# Fitting a nanobody to a YhbY family protein

How does a binder grip a surface where small greasy patches lie among charged and polar side chains? Covering the patches sheds water, but any polar group buried along the way needs a new partner. That is the problem posed by this largely helical site on a YhbY family RNA-binding protein from the DPANN group.

The target sequence: MNMKTEEIKKLKSRARLMEPIVRIGKNGLTDSAILQVKKMINKKKLVKVKFLRSFIESNDRKAAAKQLAEATNSELIDQVGFVAVLYKR

The starting nanobody, 120 residues long: QVQLVESGGGLVQAGGSLRLSCAASGSISSFNLMGWYRQAPGKQREVVATSFSSGTTNYADSVKGRFTISRDNDKNTVDLQMNNLKPEDTADYYCRAADYRRIDKIYAYWGQGTQVTVSS

The two are predicted to dock like this:
């Protein structure tokens, strides 16, 4: 749970070139979207999720990113712009 | 199987307050998500507030600053304190409990709902 700063920096660097695996739109953090992220993060360990404008217009992106990390039993590495980076050890 | 037992709905004047309460029962004593949703006539069900077992909370923009969700992880209860109620808060309110920790399945349960009516 308390990751070292160096570890976080390396994960952020790896994530910069990654494509988002899931896009979150107007329907929000549905069970289907959460399940999709859970399956991908279990396989890949480090994943990127994009919040579409239709979601961000009515939702707090930082709160949503934290909630998504909790729902997928993963760690929120970064949330910048419309993107959240999640990691599962 | 899990049952959710809701209480606290009713009729209230605009500007008033209500407190909704929901208790989960059954073999799953702990959920990593509990929350409140609502559905107004002719509308789709929408999230109002959610609380994860970690303490993380989320609120719909329309209720921020007026509603407060609180959770007791040991009792598997979640309450929604609703202050400064407005006619647009009128809806059926539903409690939901979910366990997202399994990789291949989401266990989720809904209450029967409780009606909140806010008169002007």
């Amino acid at each position: 749970m308390n990751m070292k700063t160096e570890e976080i920096k390396k994960l952020k660097s790896r994530a910069r070139l990654m494509e988002p695996i899931v896009r979150i739109g107007k329907n929000g953090l549905t069970d289907s979207a959460i399940l999709q992220v859970k399956k991908m993060i279990n396989k890949k360990k480090l994943v990127k999720v994009k919040f579409l404008r239709s979601f961000i217009e009515s939702n707090d992106r930082k709160a949503a990113a934290k909630q998504l990390a909790e729902a997928t039993n993963s760690e929120l590495i970064d949330q910048v712009g419309f993107v959240a980076v999640l990691y599962k050890r | 199987q899990v049952q959710l037992v809701e209480s606290g709905g009713g009729l209230v004047q605009a500007g008033g307050s209500l407190r909704l309460s929901c208790a989960a029962s059954g073999s799953i004593s702990s959920f990593n998500l509990m929350g409140w949703y609502r559905q107004a006539p002719g509308k789709q069900r929408e999230v109002v507030a959610t609380s994860f077992s970690s303490g993380t909370t989320n609120y719909a923009d329309s209720v921020k600053g007026r509603f407060t969700i609180s959770r007791d992880n040991d009792k598997n209860t979640v309450d929604l304190q609703m202050n400064n109620l407005k006619p647009e808060d009128t809806a059926d309110y539903y409690c939901r409990a979910a366990d997202y920790r399994r990789i291949d399945k989401i266990y989720a349960y809904w209450g029967q709902g409780t009606q909140v009516t806010v008169s002007s």

All structures and binding effects here are computed from modelled interfaces, not measured. Numbering runs sequentially along each chain, without an antibody scheme. Each design makes swaps in the working design, the best so far, and is compared with it. The starting nanobody has no reliable pose on the target.

## 1. What is the expected effect of Ser54Leu/Arg96Lys?

It is expected to enhance binding, and this becomes the working design. A defined pose appears. Leu54 in CDR2 rests against the target's Glu70 and hydrogen-bonds to it through its backbone, while Lys96 in CDR3 forms a salt bridge with the target's Asp31. Either swap could be responsible.

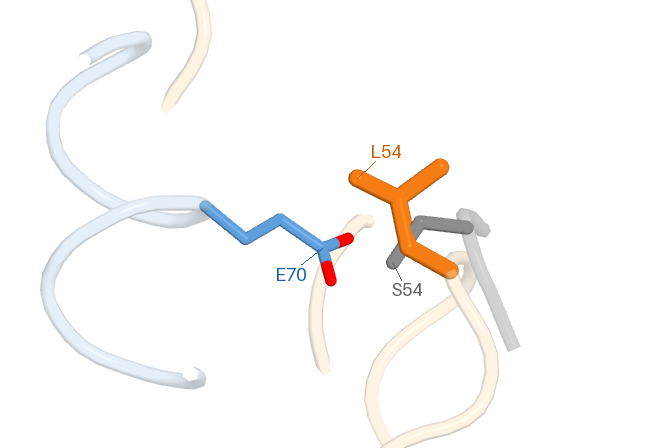
Ser54Leu beside the target's Glu70, with the old side chain gray, the new one orange and target residues blue. Throughout, dashed lines are the polar contacts of just the one model drawn; some don't hold up in repeat predictions, and the text doesn't count them.

## 2. How would you describe the impact of Tyr100Trp/Asp104Pro?

Strongly negative, most likely, with no dependable pose. Tyr100 in CDR3 had hydrogen-bonded to the target's Asp31, packed on Ile34 and Ala71, and made a backbone bond to Lys38. Asp104 only grazed the target's Leu35. Tryptophan lacks the hydroxyl and proline restricts the backbone, so both are suspects.

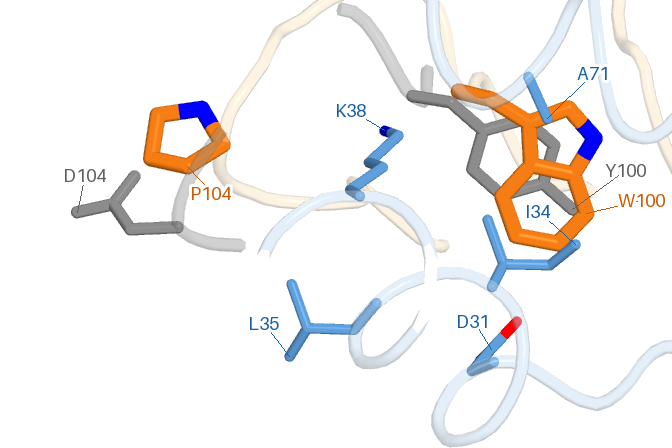
Tyr100Trp/Asp104Pro with the target's Asp31, Ile34, Leu35, Lys38 and Ala71.

## 3. Does the binder attach better after Lys96Ile/Arg101Ser/Ile103Lys?

No, it is predicted to attach less well, and its placement becomes uncertain. Ile96 cannot reproduce the salt bridge to the target's Asp31. Arg101 had brushed the target's Lys38, and Ile103 had leaned on Asn42. Lost charge pairing is one plausible cause among several.

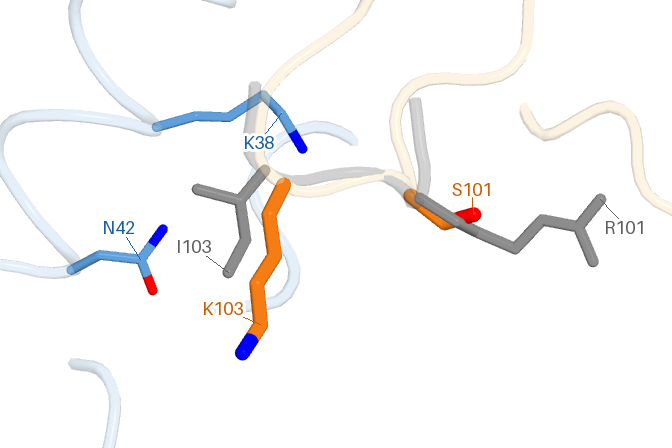
Ile103Lys and Arg101Ser laid onto the earlier pose, near the target's Lys38 and Asn42.

## 4. What does Phe52Asn/Asn58Gly do to recognition of the target?

Predicted recognition is badly compromised, and no clear pose survives. In CDR2, Phe52 had covered the target's Gln67, Glu70 and Ala71, while Asn58 touched Ala63. Both replacements are smaller and probably leave too little packing surface.

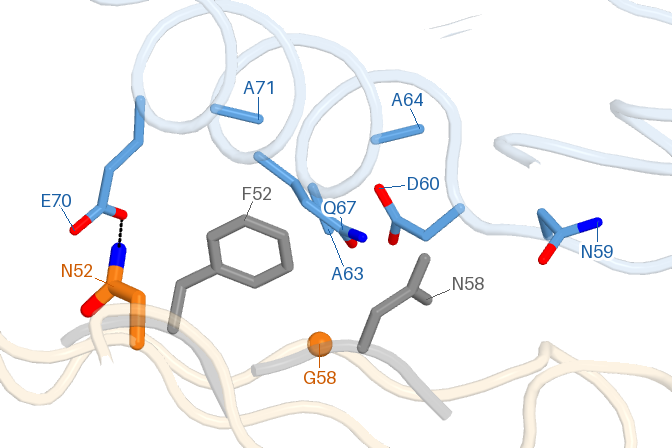
Phe52Asn/Asn58Gly with the target's Ala63, Gln67, Glu70 and Ala71.

## 5. Does Phe52Gln/Arg102Lys bind better or worse?

Much worse, the prediction says, again without a settled pose. Glutamine replaces the ring that lay across the target's Gln67, Glu70 and Ala71. Arg102 in CDR3 had bonded to the target's Lys38 through its backbone, which lysine could also do, so suspicion leans toward position 52.

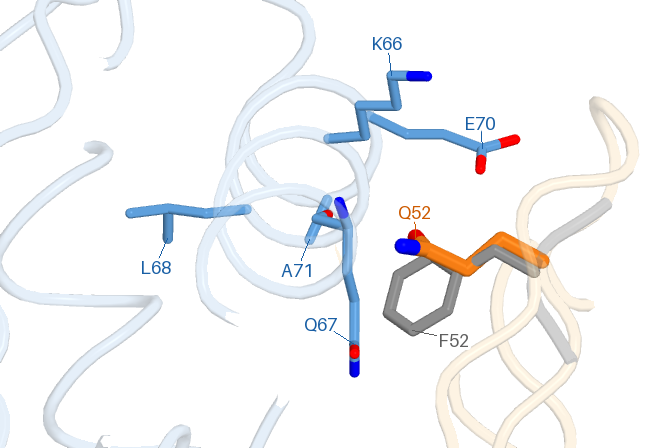
Phe52Gln with the target's Gln67, Glu70 and Ala71.

## 6. How does Leu54Ile/Asn58Phe/Arg102Lys affect complex formation?

It is predicted to leave complex formation about the same, so the working design stays. Ile54 packs on the target's Lys66 and Glu70 but loses the backbone bond. Phe58 trades the target's Ala63 for Asn27, Gly28, Phe55 and Asn59, and the binder's Lys64 gains a hydrogen bond to the backbone of the target's Ser58.

Lys102 keeps the bond to the target's Lys38. Its tolerance here further implicates the loss of Phe52 in design 5.

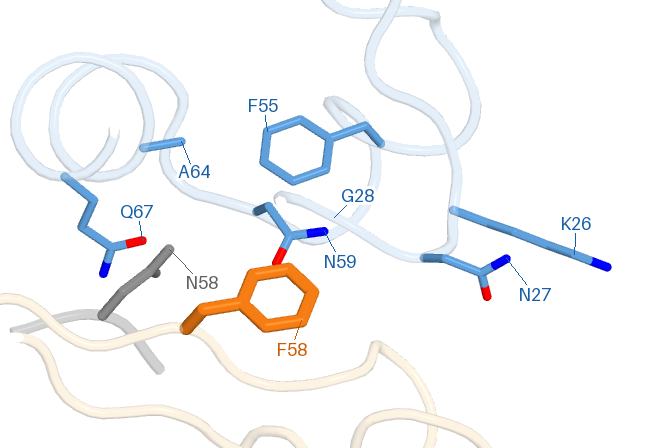
Asn58Phe with the target's Asn27, Gly28, Phe55 and Asn59.

## 7. What should we expect from Ile103Thr?

Enhanced binding is expected, and the swap joins the working design. Where isoleucine leaned on the target's Asn42, Thr103 makes a backbone hydrogen bond to Lys38. The binder's Arg101 also gains a backbone bond to the target's Asn73. A smaller, polar side chain may let CDR3 settle better against this polar stretch of helix.

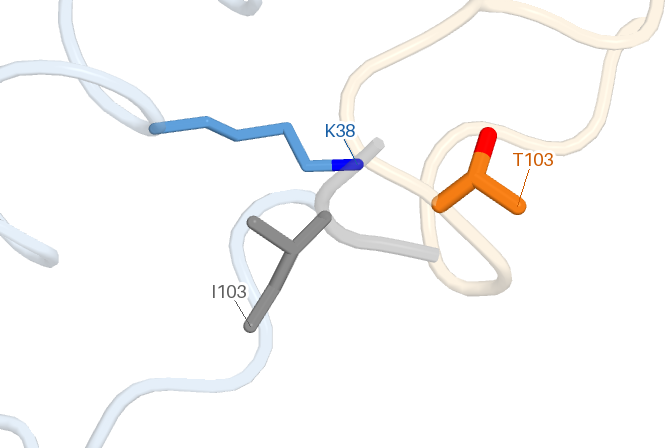
Ile103Thr near the target's Lys38, with the old binder laid onto the new pose.

## 8. What is the impact of Thr57Gln/Thr103Ile/Ile106Leu?

Very negative, most likely, and the model cannot place the binder with confidence. Thr57 in CDR2 had a backbone bond to the target's Asn59, Thr103 had one to Lys38, and Ile106 in CDR3 packed on Asp31 and Leu35. Undoing the previous swap may explain the drop, but three positions change at once.

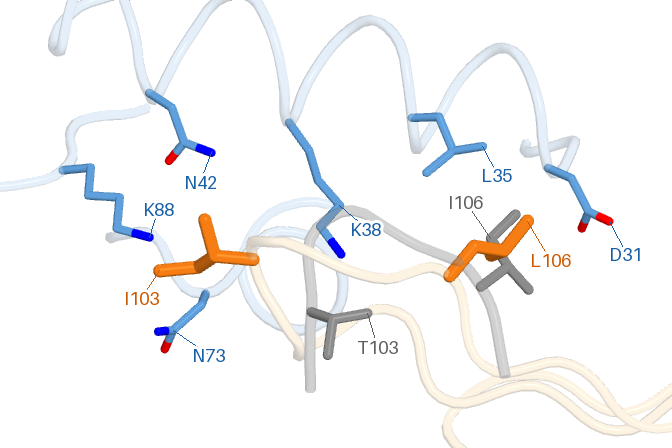
Thr103Ile and Ile106Leu with the target's Asp31, Leu35, Lys38 and Asn42.

## 9. Is attachment better after Lys96Tyr?

No, the modelled attachment is weaker. Tyr96 hydrogen-bonds to the target's Asp31 and packs against it, and the binder's Asn58 picks up contact with the target's Gly28. But the salt bridge is gone. This single swap suggests that a neutral partner serves Asp31 less well than a positive one.

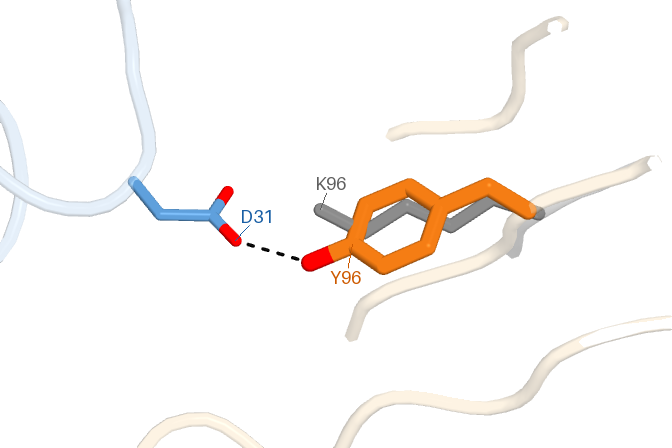
Lys96Tyr beside the target's Asp31.

## 10. How does recognition fare with Leu54Phe/Thr57Arg?

It suffers severely in the prediction, leaving no trustworthy pose. Leu54 had fitted against the target's Lys66, Gln67 and Glu70, with a backbone bond to Gln67, and Thr57 had bonded to Asn59. Both replacements are bulkier, and either might unseat CDR2.

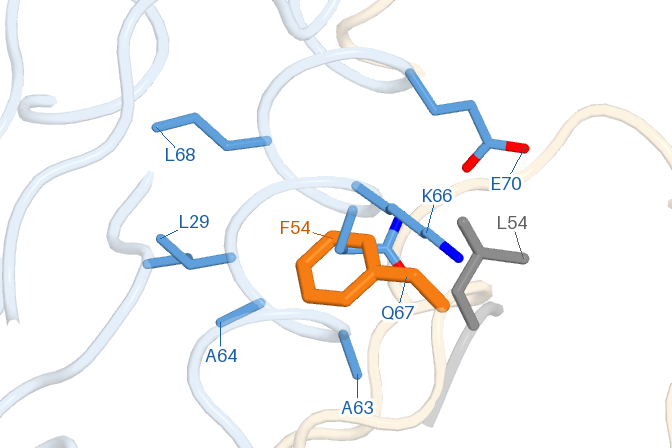
Leu54Phe laid onto the earlier pose, by the target's Lys66, Gln67 and Glu70.

## 11. Is Thr57Asn/Asp104Leu a better or worse binder?

Far worse by prediction, with the pose unresolved. Thr57 had supplied the backbone bond to the target's Asn59, while Asp104 lightly touched Leu35, Lys38 and Asn42. Leucine removes a negative charge near that lysine, which could matter despite the slight contact, though Asn57 may contribute.

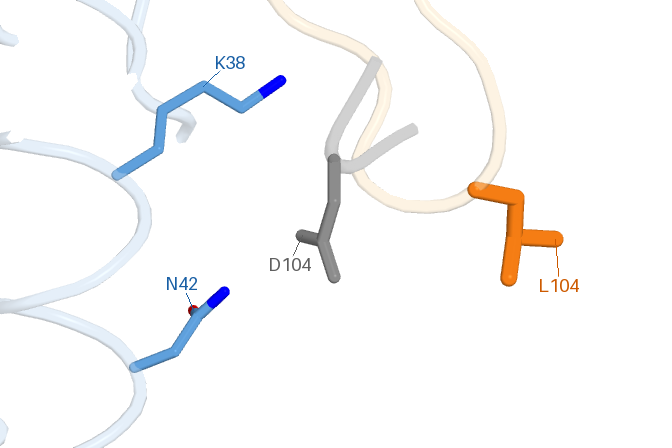
Asp104Leu laid onto the earlier pose, near the target's Lys38 and Asn42.

## 12. What happens to complex formation with Asp104Ile/Lys105Arg?

It is predicted to be strongly disfavoured, and no firm pose emerges. Both original CDR3 residues only skimmed the target's Leu35 and Lys38, with Asp104 also reaching Asn42. Such light contacts explain little, but proline, leucine and isoleucine at 104 have now each accompanied a large drop.

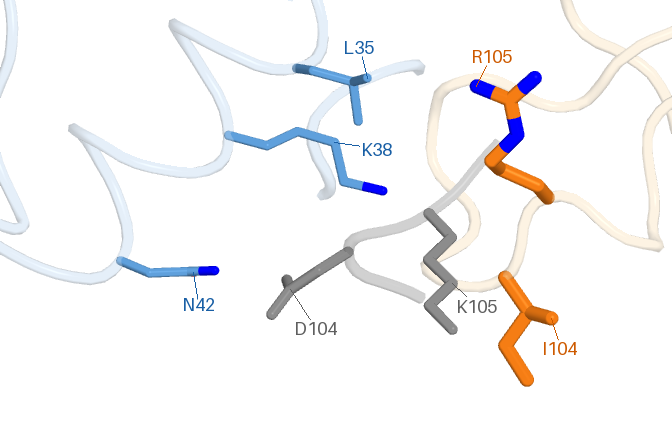
Asp104Ile/Lys105Arg laid onto the earlier pose, with the target's Leu35, Lys38 and Asn42.

## 13. What effect is expected from Leu33Gln/Thr57Gln/Lys96Arg?

Binding is expected to improve greatly, and all three swaps enter the working design. Position 33 in CDR1 has no steady target contact before or after. Gln57 keeps the backbone bond to the target's Asn59, and Arg96, the starting residue, keeps the salt bridge to Asp31. These unchanged contacts do not explain the gain, and no swap can be credited alone.

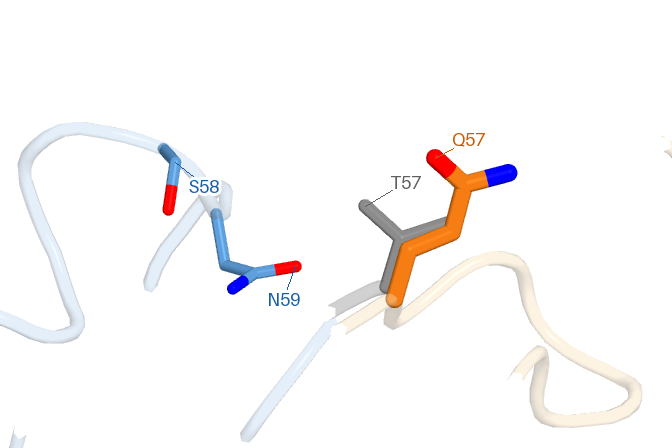
Thr57Gln with the target's Ser58 and Asn59.

## 14. How would you describe the impact of Thr103Ile?

Sharply negative, most likely. Ile103 loses the backbone bond to the target's Lys38 and only grazes Lys38 and Asn42, although the binder's Arg102 gains such a bond. The binder's Asn58 also lets go of the target's Asn27, and Arg101 comes off Glu70. One side chain appears to influence how both CDR2 and CDR3 sit.

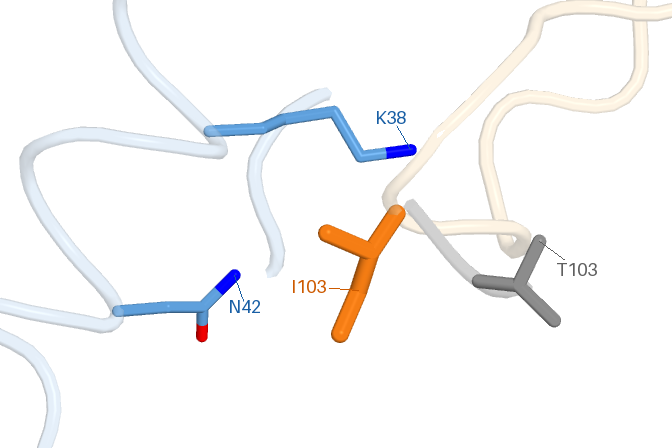
Thr103Ile with the target's Lys38 and Asn42.

## 15. Does Ser30Arg/Ile106Leu make the binder attach better?

No, it attaches less well in the model. Position 30 in CDR1 makes no lasting target contact with either residue. Leu106 still packs on the target's Asp31 but loses Leu35. Isoleucine's branching may fit better, though an indirect effect of Arg30 remains possible.

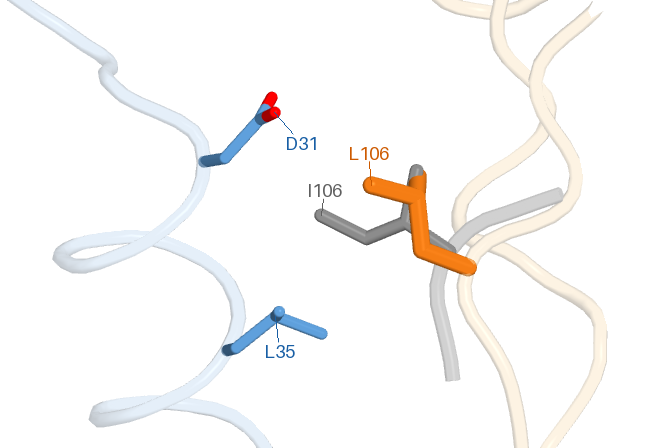
Ile106Leu with the target's Asp31 and Leu35.

## 16. What does Ser30Arg/Thr103Ile/Ile106Leu do to recognition?

Computed recognition falls steeply, and the pose becomes unreliable. Ser30 had no steady contact, but Thr103 had bonded to the target's Lys38 and Ile106 had covered Asp31 and Leu35. The result fits the two preceding designs, whose swaps it combines.

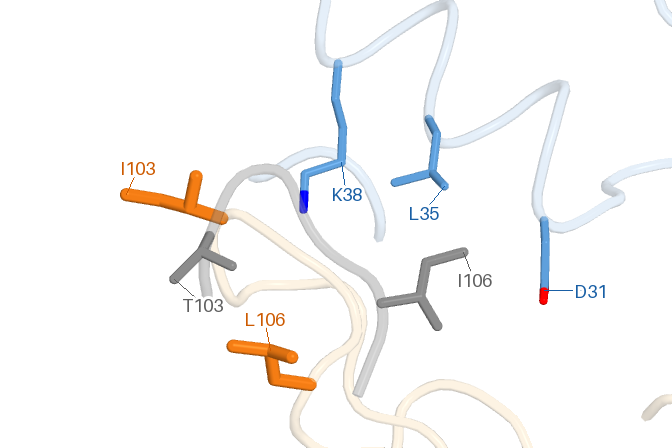
Thr103Ile and Ile106Leu with the target's Asp31, Leu35 and Lys38.

## 17. Does Leu54Ser/Gln57Thr/Tyr100Leu bind better or worse?

Predicted binding is much worse, with no convincing pose. Serine offers less surface than Leu54 did to the target's Lys66 and Gln67, and Gln57, which bonded to Asn59, reverts to threonine. Leu100 lacks the ring and hydroxyl with which tyrosine engaged the target's Ile34, Ala71 and Asp31. Their separate costs are unknown.

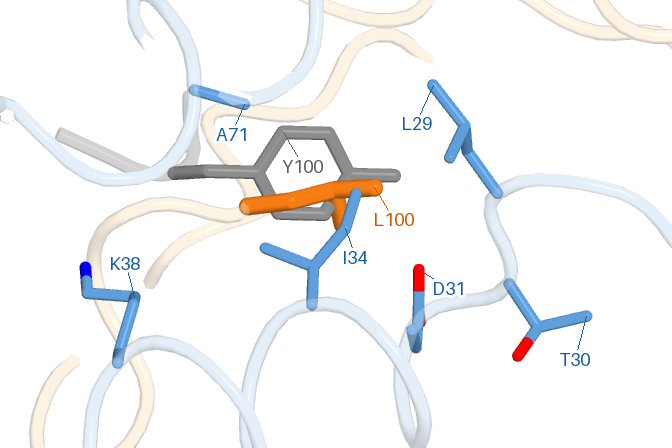
Tyr100Leu laid onto the earlier pose, with the target's Asp31, Ile34, Lys38 and Ala71.

## 18. How does Thr103Ile/Ile106Leu affect complex formation?

It is predicted to be heavily disfavoured. Leu106 holds both the target's Asp31 and Leu35 this time, while Ile103 exchanges the Lys38 bond for packing on Asn42. As in design 14, the binder's Arg102 takes up a backbone bond to Lys38 and Arg101 loses the target's Glu70. That repetition points mainly to position 103.

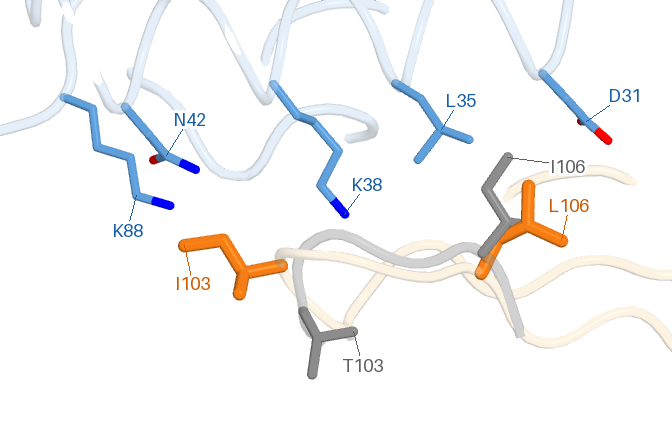
Thr103Ile/Ile106Leu with the target's Asp31, Leu35, Lys38 and Asn42.

## What this target wants from a binder

The best overall is design 13, which differs from the start by Leu33Gln/Ser54Leu/Thr57Gln/Ile103Thr. It is predicted to bind far better than the start, with moderate confidence in its interface.

Its sequence: QVQLVESGGGLVQAGGSLRLSCAASGSISSFNQMGWYRQAPGKQREVVATSFSLGTQNYADSVKGRFTISRDNDKNTVDLQMNNLKPEDTADYYCRAADYRRTDKIYAYWGQGTQVTVSS

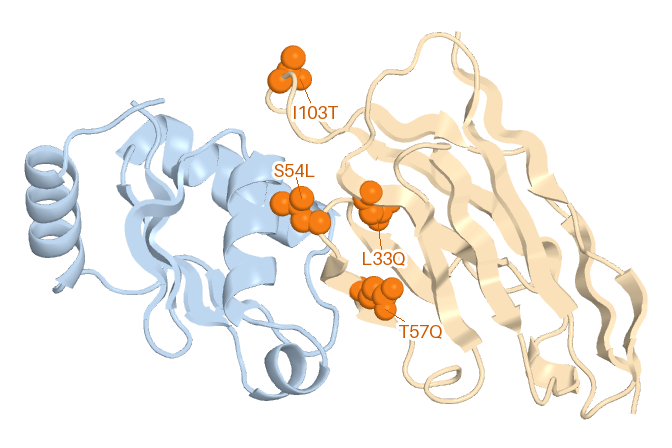
The final complex, with the target pale blue, the binder pale orange and side chains that differ from the start as orange spheres.

In CDR3, the predictions favor a positive residue at 96 facing the target's Asp31, and threonine over isoleucine at 103, beside Lys38. These preferences rest on single swaps. Combined swaps also support keeping Tyr100, which pairs a hydrogen bond to the target's Asp31 with packing on Ile34 and Ala71. They likewise support Asp104, which ends up hydrogen-bonded to the target's Asn42, and more tentatively Ile106, over Leu35.

In CDR2, the predictions favor an aromatic ring at 52, finally resting on the target's Leu29, Ile34 and Gln67, and a medium aliphatic side chain at 54 against Lys66. Gln57 belongs to the best combination, as does Gln33 in CDR1, though neither is tested alone. Polar contacts complete the modelled interface: the binder's Asn32 and Ser53 bond to the target's Glu70, Asn58 to the backbone of Asn27, and framework Asp61 pairs with Lys26.

The predictions argue against neutralizing position 96, putting polar residues at 52, replacing Tyr100, or making 103 and 104 greasy. They favor hydrophobic packing on the target's nonpolar patches and polar partners around Asp31, Lys38 and Asn42.